# Mutating a minibinder against a Geothrix Spy/CpxP chaperone

The target is a Spy/CpxP family protein refolding chaperone from Geothrix.

Target sequence: MKPLLWSTVVLALAALPLAAQPETSRGQRPGRIAQALNLSDAQRTSIRSIREKHRPDLLLKRDAARQAQVSLRAALRNAATPEAQLRALYDTASAARFGMMLARRAVRQEVQAVLTPEQREKAAELRGMARERMRERAG

Starting binder: MDEDIQFLMDVLEIFIDDDDFEYLKSAENDKEQLELAADYVEDYYFSGEIESDLYNAAMKLIKELYKELS

Structure prediction before any mutation:
Amino acid sequence: MKPLLWSTVVLALAALPLAAQPETSRGQRPGRIAQALNLSDAQRTSIRSIREKHRPDLLLKRDAARQAQVSLRAALRNAATPEAQLRALYDTASAARFGMMLARRAVRQEVQAVLTPEQREKAAELRGMARERMRERAG
Amino acid sequence: MDEDIQFLMDVLEIFIDDDDFEYLKSAENDKEQLELAADYVEDYYFSGEIESDLYNAAMKLIKELYKELS
């Protein structure tokens, strides 16, 4: 699980243009929910600004939470891991998860404030429909 | 195969915040994509953003798809 091969993408980053990331550089494309809500241009600009403002903190907290979770899972799979080490890894993972949860909450609250009540209601409708489709597919 | 993973991603796009979803889409292969999806479904369930019926159904589908890759 530690092949260095996924780091081969780094070679493309040494080139001038973002040739290795043309698909990934479009993270600002409207998602399906944004299209379904008929966001105005002003709303799209506001939401983009909110996301860019929070992005550095979100990326940092996401990476911390992911690393902590990976470490805890690996330790749990190893029967020889001492309980004191499991406790320390659990505490680290729990704190990182909470930090990420709060970061998401902040972004979500700001984005919700940009939406109209009708758009919020439509979003709830879309979630209900998607939930039902998932239930039906899972059986 | 890709159709089932695409269905999963289509549903998760509705529930997962945009920044998290962009990271989820950046997975390098199907196995990593399913692992990230499971992590996000669990996180969003614990935060109360996904209810138990969606959590259970999504995790069931993810486990099925993950086994098919082995």

All structures and binding effects here are model predictions, and experiments might show something different.

## The first helix and the loop beyond it

The first design carries p.Ile14Tyr and p.Asp53Tyr. Binder Ile14 rests against target Ile33, Leu126, Arg127 and Ala130, and Asp53 against Arg131 (every arginine named is the target's). It scores about level with the start, which remains the running best. Tyr14 occupies much the same patch and Tyr53 hydrogen-bonds to Arg135, so the contacts probably trade evenly.

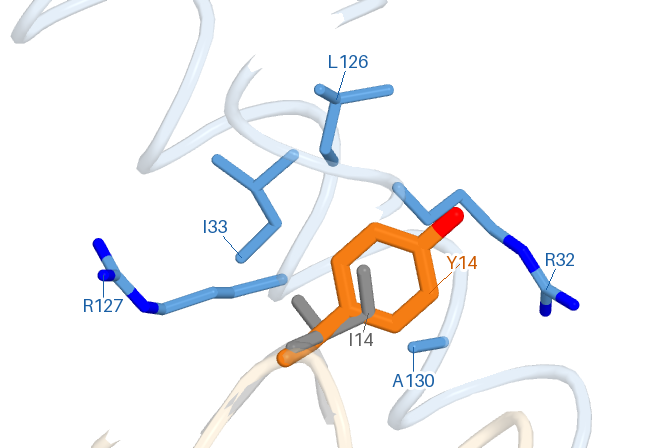
The p.Ile14Tyr site, with the old side chain gray, the new one orange, and target residues including Ile33, Leu126 and Arg127 blue. Only one of the repeated predictions is pictured each time, with dashes for its possible hydrogen bonds; the discussion ignores those that don't recur across predictions.

Next, p.Asp4Asn and p.Asp17Gly remove acids that form salt bridges with Arg137 and Arg108, respectively. This too scores about even with the running best and is set aside. Asn4 hydrogen-bonds to Arg137, while Gly17 makes no lasting contact, suggesting neither bridge is essential.

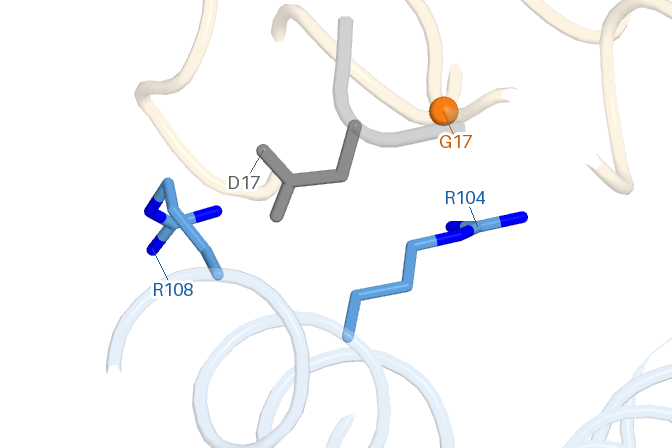
Binder p.Asp17Gly beside target Arg104 and Arg108.

Another design combines p.Phe15Gln, p.Lys25Leu and p.Asp39Glu. Phe15 lies on target Arg127, Ala130 and Arg131, Lys25 has no stable partner, and Asp39 pairs with Arg66 and Arg73. It scores far below the running best. The binder docks differently, with Gln15 disengaged, Leu25 on target Leu37, Ala123 and Leu126, and Glu39 paired with Arg62. Losing an aromatic anchor could explain the move.

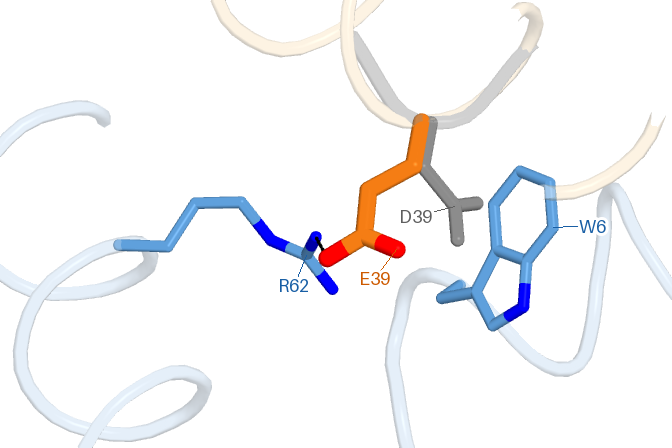
Binder p.Asp39Glu near target Trp6 and Arg62, with the old binder overlaid on the new pose.

The mutations p.Glu13Pro, p.Phe15Tyr and p.Asp20Asn alter that same ring, Glu13's bonds to Arg32 and Asp20's bridge to Arg104. The result scores far below the running best. No reliable placement emerges, so contacts cannot explain it, though proline may disrupt the first helix.

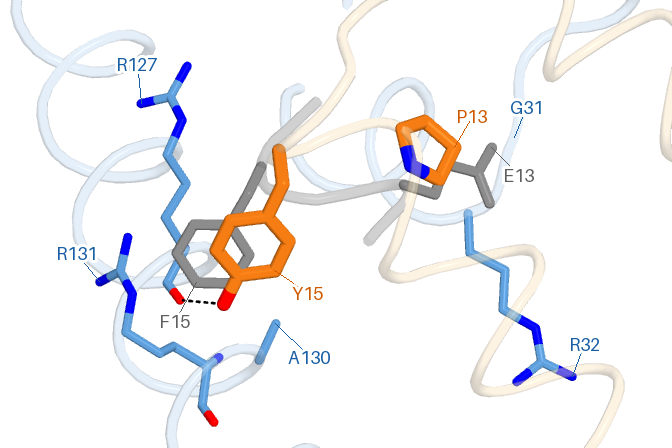
Binder p.Phe15Tyr and p.Glu13Pro with target Arg32, Arg127, Ala130 and Arg131.

Then come p.Asp17Leu, p.Asp18Ser and p.Leu54Met. Asp17 pairs with Arg108, Asp18 with Arg51, and Leu54 lies against target Arg131 and Met134. Scoring above the running best, this design replaces it, and all three mutations carry forward. Leu17 lies along Arg104 and Arg108, Ser18 hydrogen-bonds to the backbone of target Leu18, and Met54 keeps the same neighbours. Arginine has a hydrocarbon stem beneath its charged tip, which may suit leucine, although no mutation is isolated here.

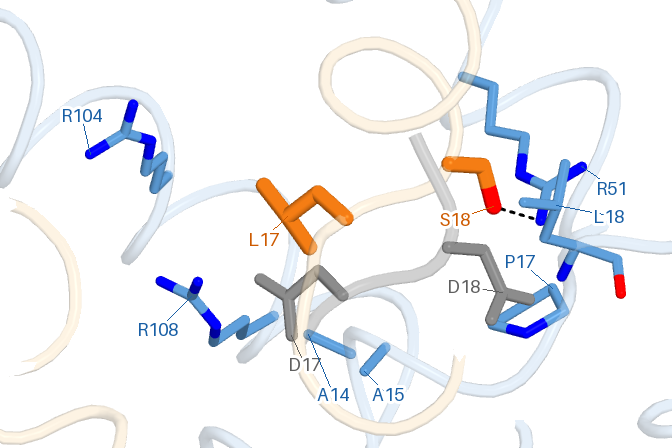
Binder p.Asp18Ser and p.Asp17Leu among target Leu18, Arg51, Arg104 and Arg108.

## The rim of the interface

With p.Asp53Asn and p.Lys60Phe, we move to the binder's fourth helix. Asp53 now bridges to Arg131 and touches Arg135, while Lys60 hydrogen-bonds to the backbone of target Ala138. The design scores below the running best. Asn53 disengages and Phe60 merely leans on Ala138, probably a poor exchange for the polar bonds.

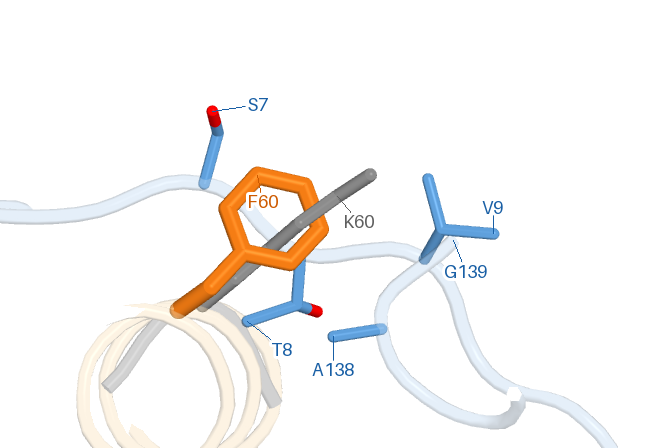
Binder p.Lys60Phe near target Ala138 and Gly139.

The pair p.Glu22Tyr and p.Gly48Tyr changes Glu22, which has no consistent contact, and Gly48, which grazes target Ser7 and Leu11. It scores below the running best. Tyr22 reaches target Gln21, Pro22 and Arg26, and Tyr48 meets target Met101. However, binder Ser47 loses Met101 and Asp43 loses its Arg97 bridge, so the rings may displace useful contacts.

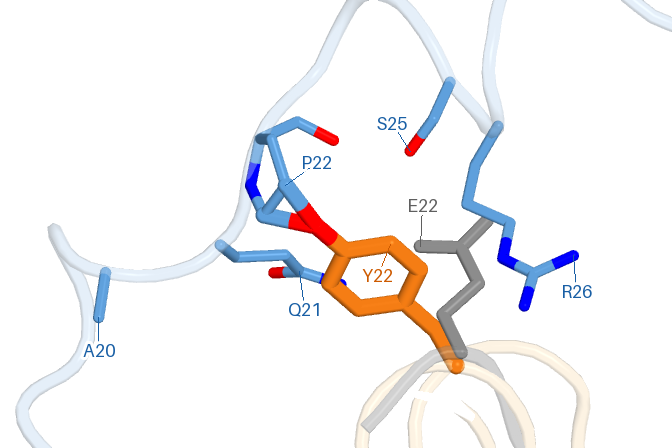
Binder p.Glu22Tyr by target Gln21, Pro22 and Arg26, with the old binder superposed on the new pose.

## The nonpolar patch and its neighbouring arginines

In p.Phe15Met with p.Leu17Asp, the residues replaced are the ring on target Arg127, Ala130 and Arg131 and the leucine on Arg104 and Arg108. This scores below the running best. Met15 holds Arg127 and Ala130 but misses Arg131, as does binder Asp53, and Asp17 finds no steady partner. Reduced packing is a likely cause.

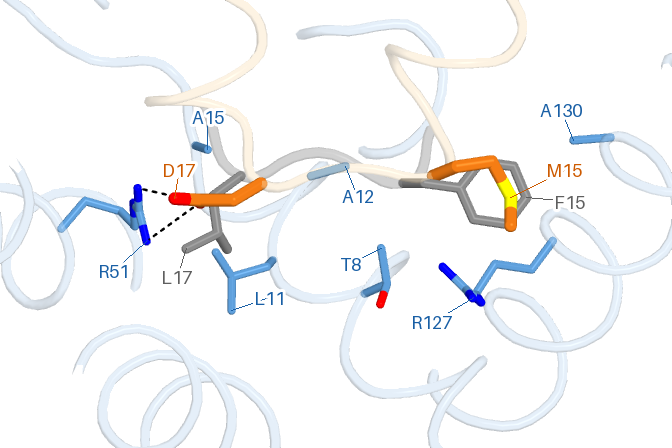
Binder p.Phe15Met and p.Leu17Asp with target Leu11, Arg51, Arg127 and Ala130.

Next are p.Gln6Asp, at a residue without a regular target contact, and p.Asp20Tyr, at the acid bridging Arg104. Together they score far below the running best. Asp6 only brushes Arg29, Tyr20 skims target Leu58, Arg62 and Arg104, and binder Leu17 slips off Arg104. A bulky neutral ring seems a poor substitute for a carboxylate among these arginines.

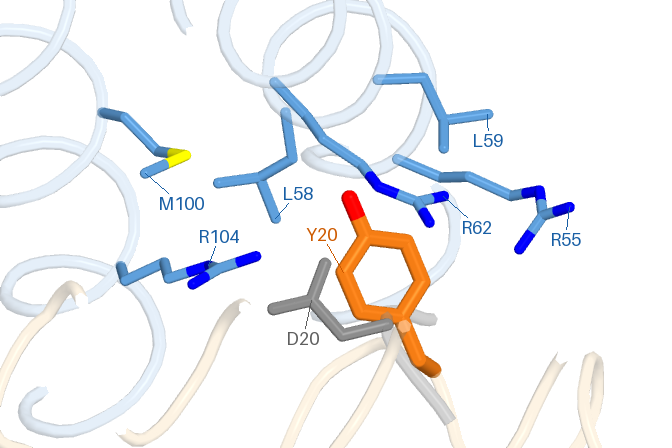
Binder p.Asp20Tyr amid target Leu58, Arg62 and Arg104.

The mutations p.Glu13Trp and p.Ala58Phe enlarge residues that currently touch target Ile33 and Met134, respectively. The design scores far below the running best. Both rings keep those partners, but the binder shifts, separating its Val11 from target Ala130 and its Asp53 from Arg131. There may be too little room for the added bulk.

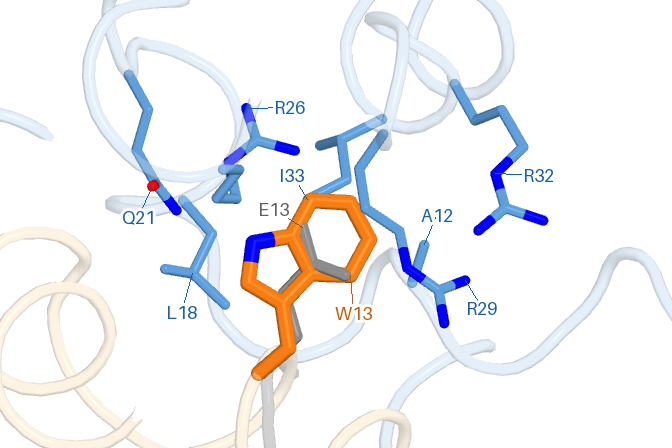
Binder p.Glu13Trp beside target Arg29, Arg32 and Ile33.

Another design joins p.Leu17Asp to p.Glu42Lys. Leu17 covers Arg104 and Arg108, whereas Glu42 hardly reaches Arg97. It scores below the running best. Asp17 regains its Arg108 bridge, Lys42 has no stable contact, and the bridges from binder Asp43 to Arg97 and Asp53 to Arg131 disappear. Lost packing or added positive charge near a basic surface could be responsible.

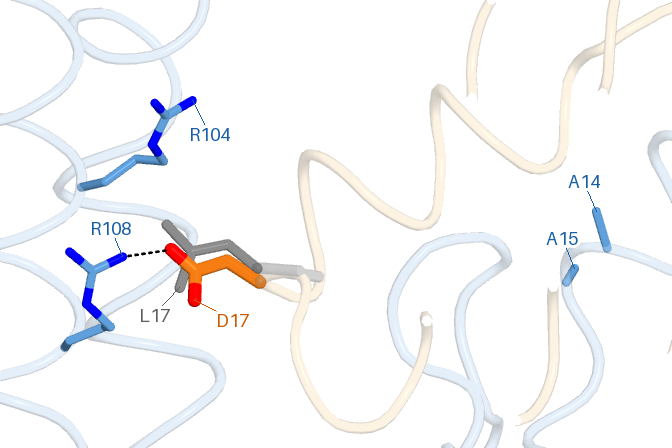
Binder p.Leu17Asp next to target Arg104 and Arg108.

The combination p.Asp20Phe, p.Asp39Gln and p.Lys60Tyr replaces the partners of target Arg104, of Arg66 and Arg73, and of the Ala138 backbone, in that order. It scores far below the running best. The complex is too uncertain to interpret, but removing two acids plausibly weakens the predicted attraction.

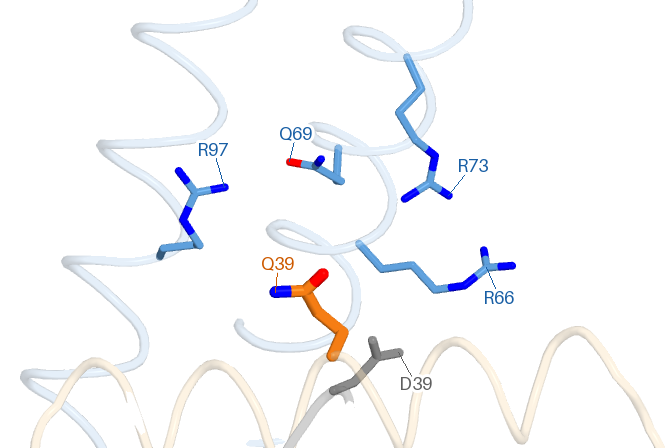
Binder p.Asp39Gln with target Arg66, Gln69, Arg73 and Arg97.

Now consider p.Val11Ser, p.Phe15Gln and p.Asp19Phe. Val11 sits on target Ala130 and Met134, Phe15 on Arg127, Ala130 and Arg131, and Asp19 pairs with Arg55. This design scores far below the running best. Ser11 scarcely reaches its neighbours, Gln15 retains only Arg127, adding a hydrogen bond to its backbone, and Phe19 lies on target Arg55 and Leu58. The likely costs are a thinner nonpolar face and a missing salt bridge.

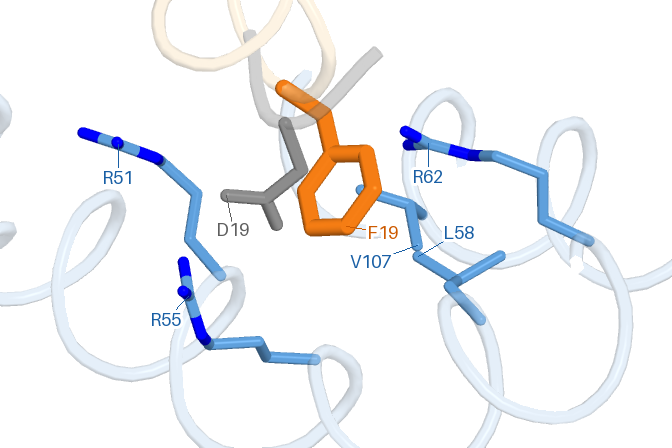
Binder p.Asp19Phe near target Arg51, Arg55 and Leu58.

## The third helix and the loops

The mutations p.Glu49Asp and p.Ile50Ala shorten neighbouring loop residues. Glu49 bridges to Arg108 and makes a backbone hydrogen bond to Arg127, while Ile50 just brushes target Leu11. The pair scores far below the running best. With no dependable complex, the cause is open: aspartate may lack reach, or Ile50 may support the binder's own fold.

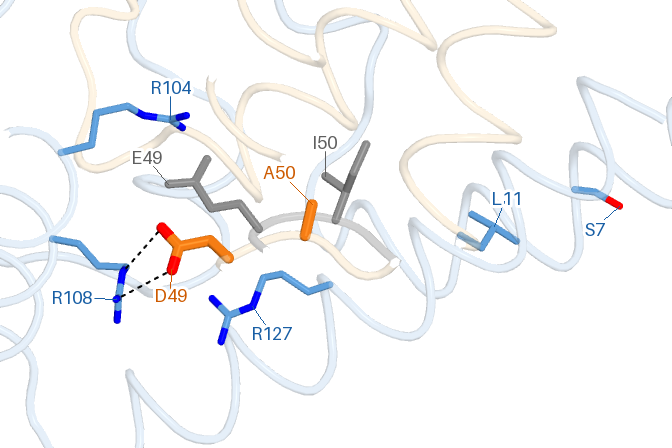
Binder p.Glu49Asp and p.Ile50Ala with target Leu11, Arg108 and Arg127.

In p.Glu13Asp with p.Phe46Ala, the old glutamate touches target Ile33 and the old ring covers target Arg97 and Met101. The design scores far below the running best. Its position is unresolved, though losing the ring's broad surface and introducing a poorer helix former could both contribute.

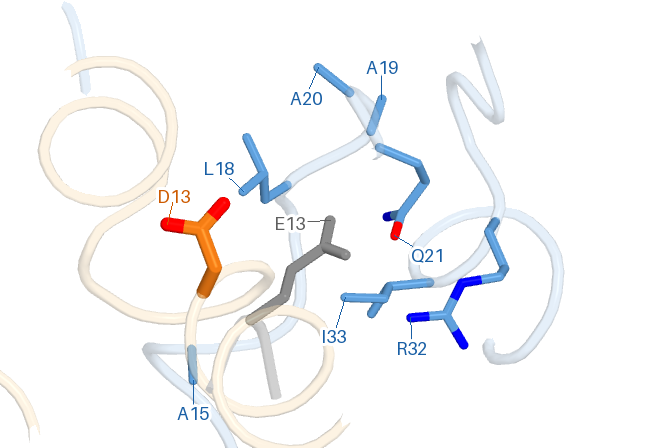
Binder p.Glu13Asp near target Arg32 and Ile33, with the variant overlaid on the earlier pose.

Then p.Phe15Val and p.Asp43Pro replace the ring on target Arg127, Ala130 and Arg131 and the acid bridging Arg97 and Arg104. They score far below the running best. No trustworthy contacts are available, but valine is much shorter than phenylalanine, and proline may distort the third helix as well as removing a charge.

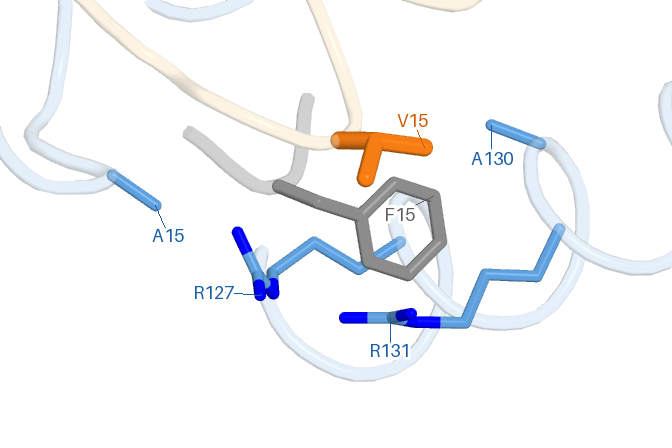
Binder p.Phe15Val with target Arg127, Ala130 and Arg131.

The next design pairs p.Leu17Asp, at the leucine on Arg104 and Arg108, with p.Asp19Glu, at the acid bridging Arg55. It scores below the running best. Asp17 pairs with Arg108, while Glu19 touches Arg55 without a salt bridge. Every return to Asp17 has fallen short, which suggests leucine suits this site, although a second mutation always accompanies it.

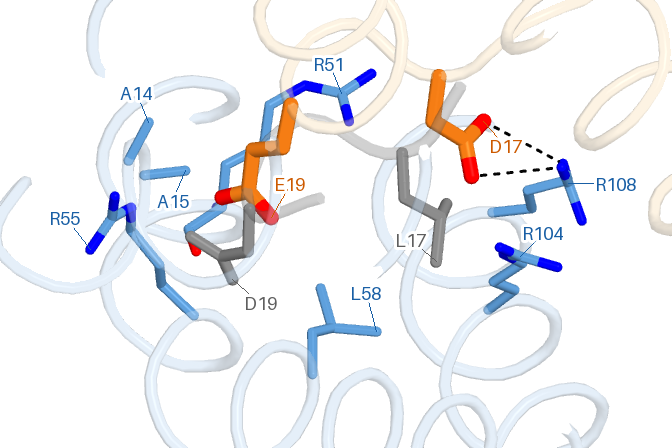
Binder p.Asp19Glu and p.Leu17Asp among target Arg55, Arg104 and Arg108.

## Around target Arg62, Arg66 and Arg137

The mutations p.Tyr23Glu and p.Leu61Tyr affect separate patches: Tyr23 leans on Arg62 and Arg66, and Leu61 on target Met134. This design scores above the running best, and both are kept. Glu23 forms salt bridges with both arginines, while Tyr61 spans target Met134, Arg137 and Ala138 and hydrogen-bonds to Arg137. Binder Asp19, Asp20 and Tyr40 also gain bonds to Arg62, though Asp39 loses Arg66. Better charge pairing, wider packing or both may account for the gain.

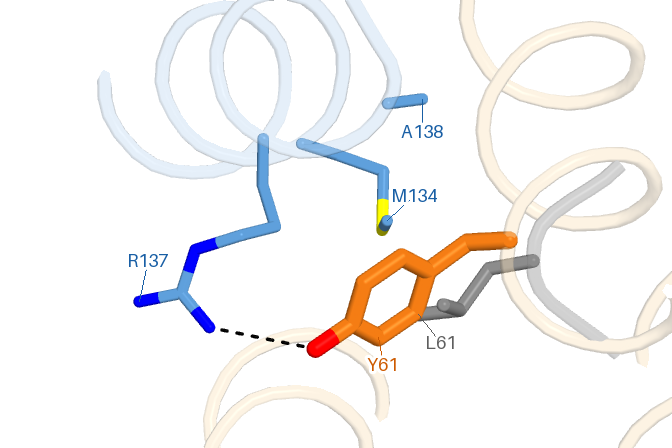
Binder p.Leu61Tyr beside target Met134, Arg137 and Ala138.

On that background come p.Lys25Leu and p.Asp39Glu, where neither old residue now has a steady target contact. The result scores above the running best and takes its place. Glu39 reaches Arg66, probably thanks to its extra methylene, while binder Tyr40 loses a hydrogen bond to that arginine. Leu25 has no lasting contact to explain any contribution. Both mutations appeared earlier with p.Phe15Gln, which points to the glutamine as the liability then, although the backgrounds differ.

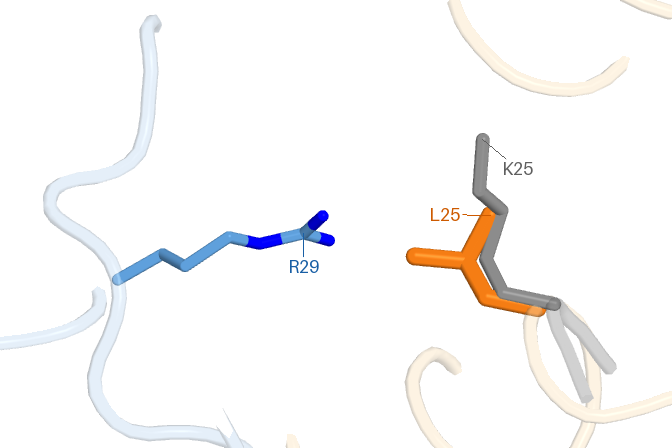
Binder p.Lys25Leu with target Arg29.

## The whole interface

This last design is the best overall and scores far above the start, with a confidently predicted interface. It carries p.Asp17Leu, p.Asp18Ser, p.Tyr23Glu, p.Lys25Leu, p.Asp39Glu, p.Leu54Met and p.Leu61Tyr.

Final binder: MDEDIQFLMDVLEIFILSDDFEELLSAENDKEQLELAAEYVEDYYFSGEIESDMYNAAMKYIKELYKELS

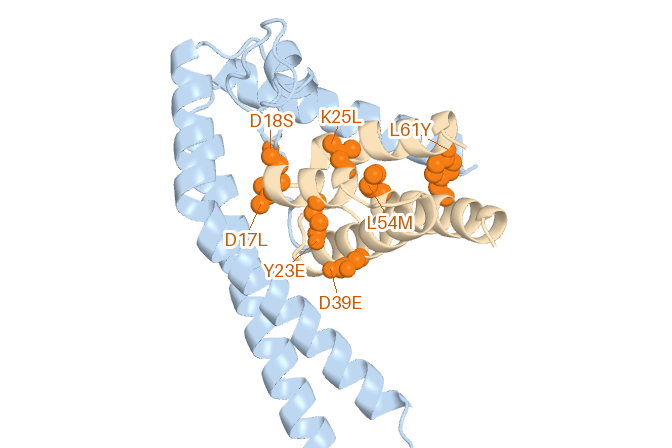
The final complex, with the target pale blue, the binder pale orange and side chains that differ from the start as orange spheres.

The predictions favor a binder that meets this arginine-rich target with well-placed acids: Asp19 at Arg51 and Arg55, Asp20 at Arg62 and Arg104, Glu23 and Glu39 at Arg66, Asp43 at Arg97 and Arg104, Glu49 at Arg108, and Asp53 at Arg131. Length appears to matter alongside charge, so aspartate and glutamate should not be assumed interchangeable.

They also favor nonpolar packing. Binder Phe7, Val11, Met54 and Tyr61 gather around target Met134, Ile14 and Phe15 cover target Arg127 and Ala130, and Phe46 covers target Arg97 and Met101. At position 17, leucine against the arginines appears preferable to another acid.

Since mutations always come in groups, the warnings are inferences. The predictions favor keeping Phe15, avoiding proline within the contact helices, and keeping bulky rings away from positions 13, 19, 20 and 58.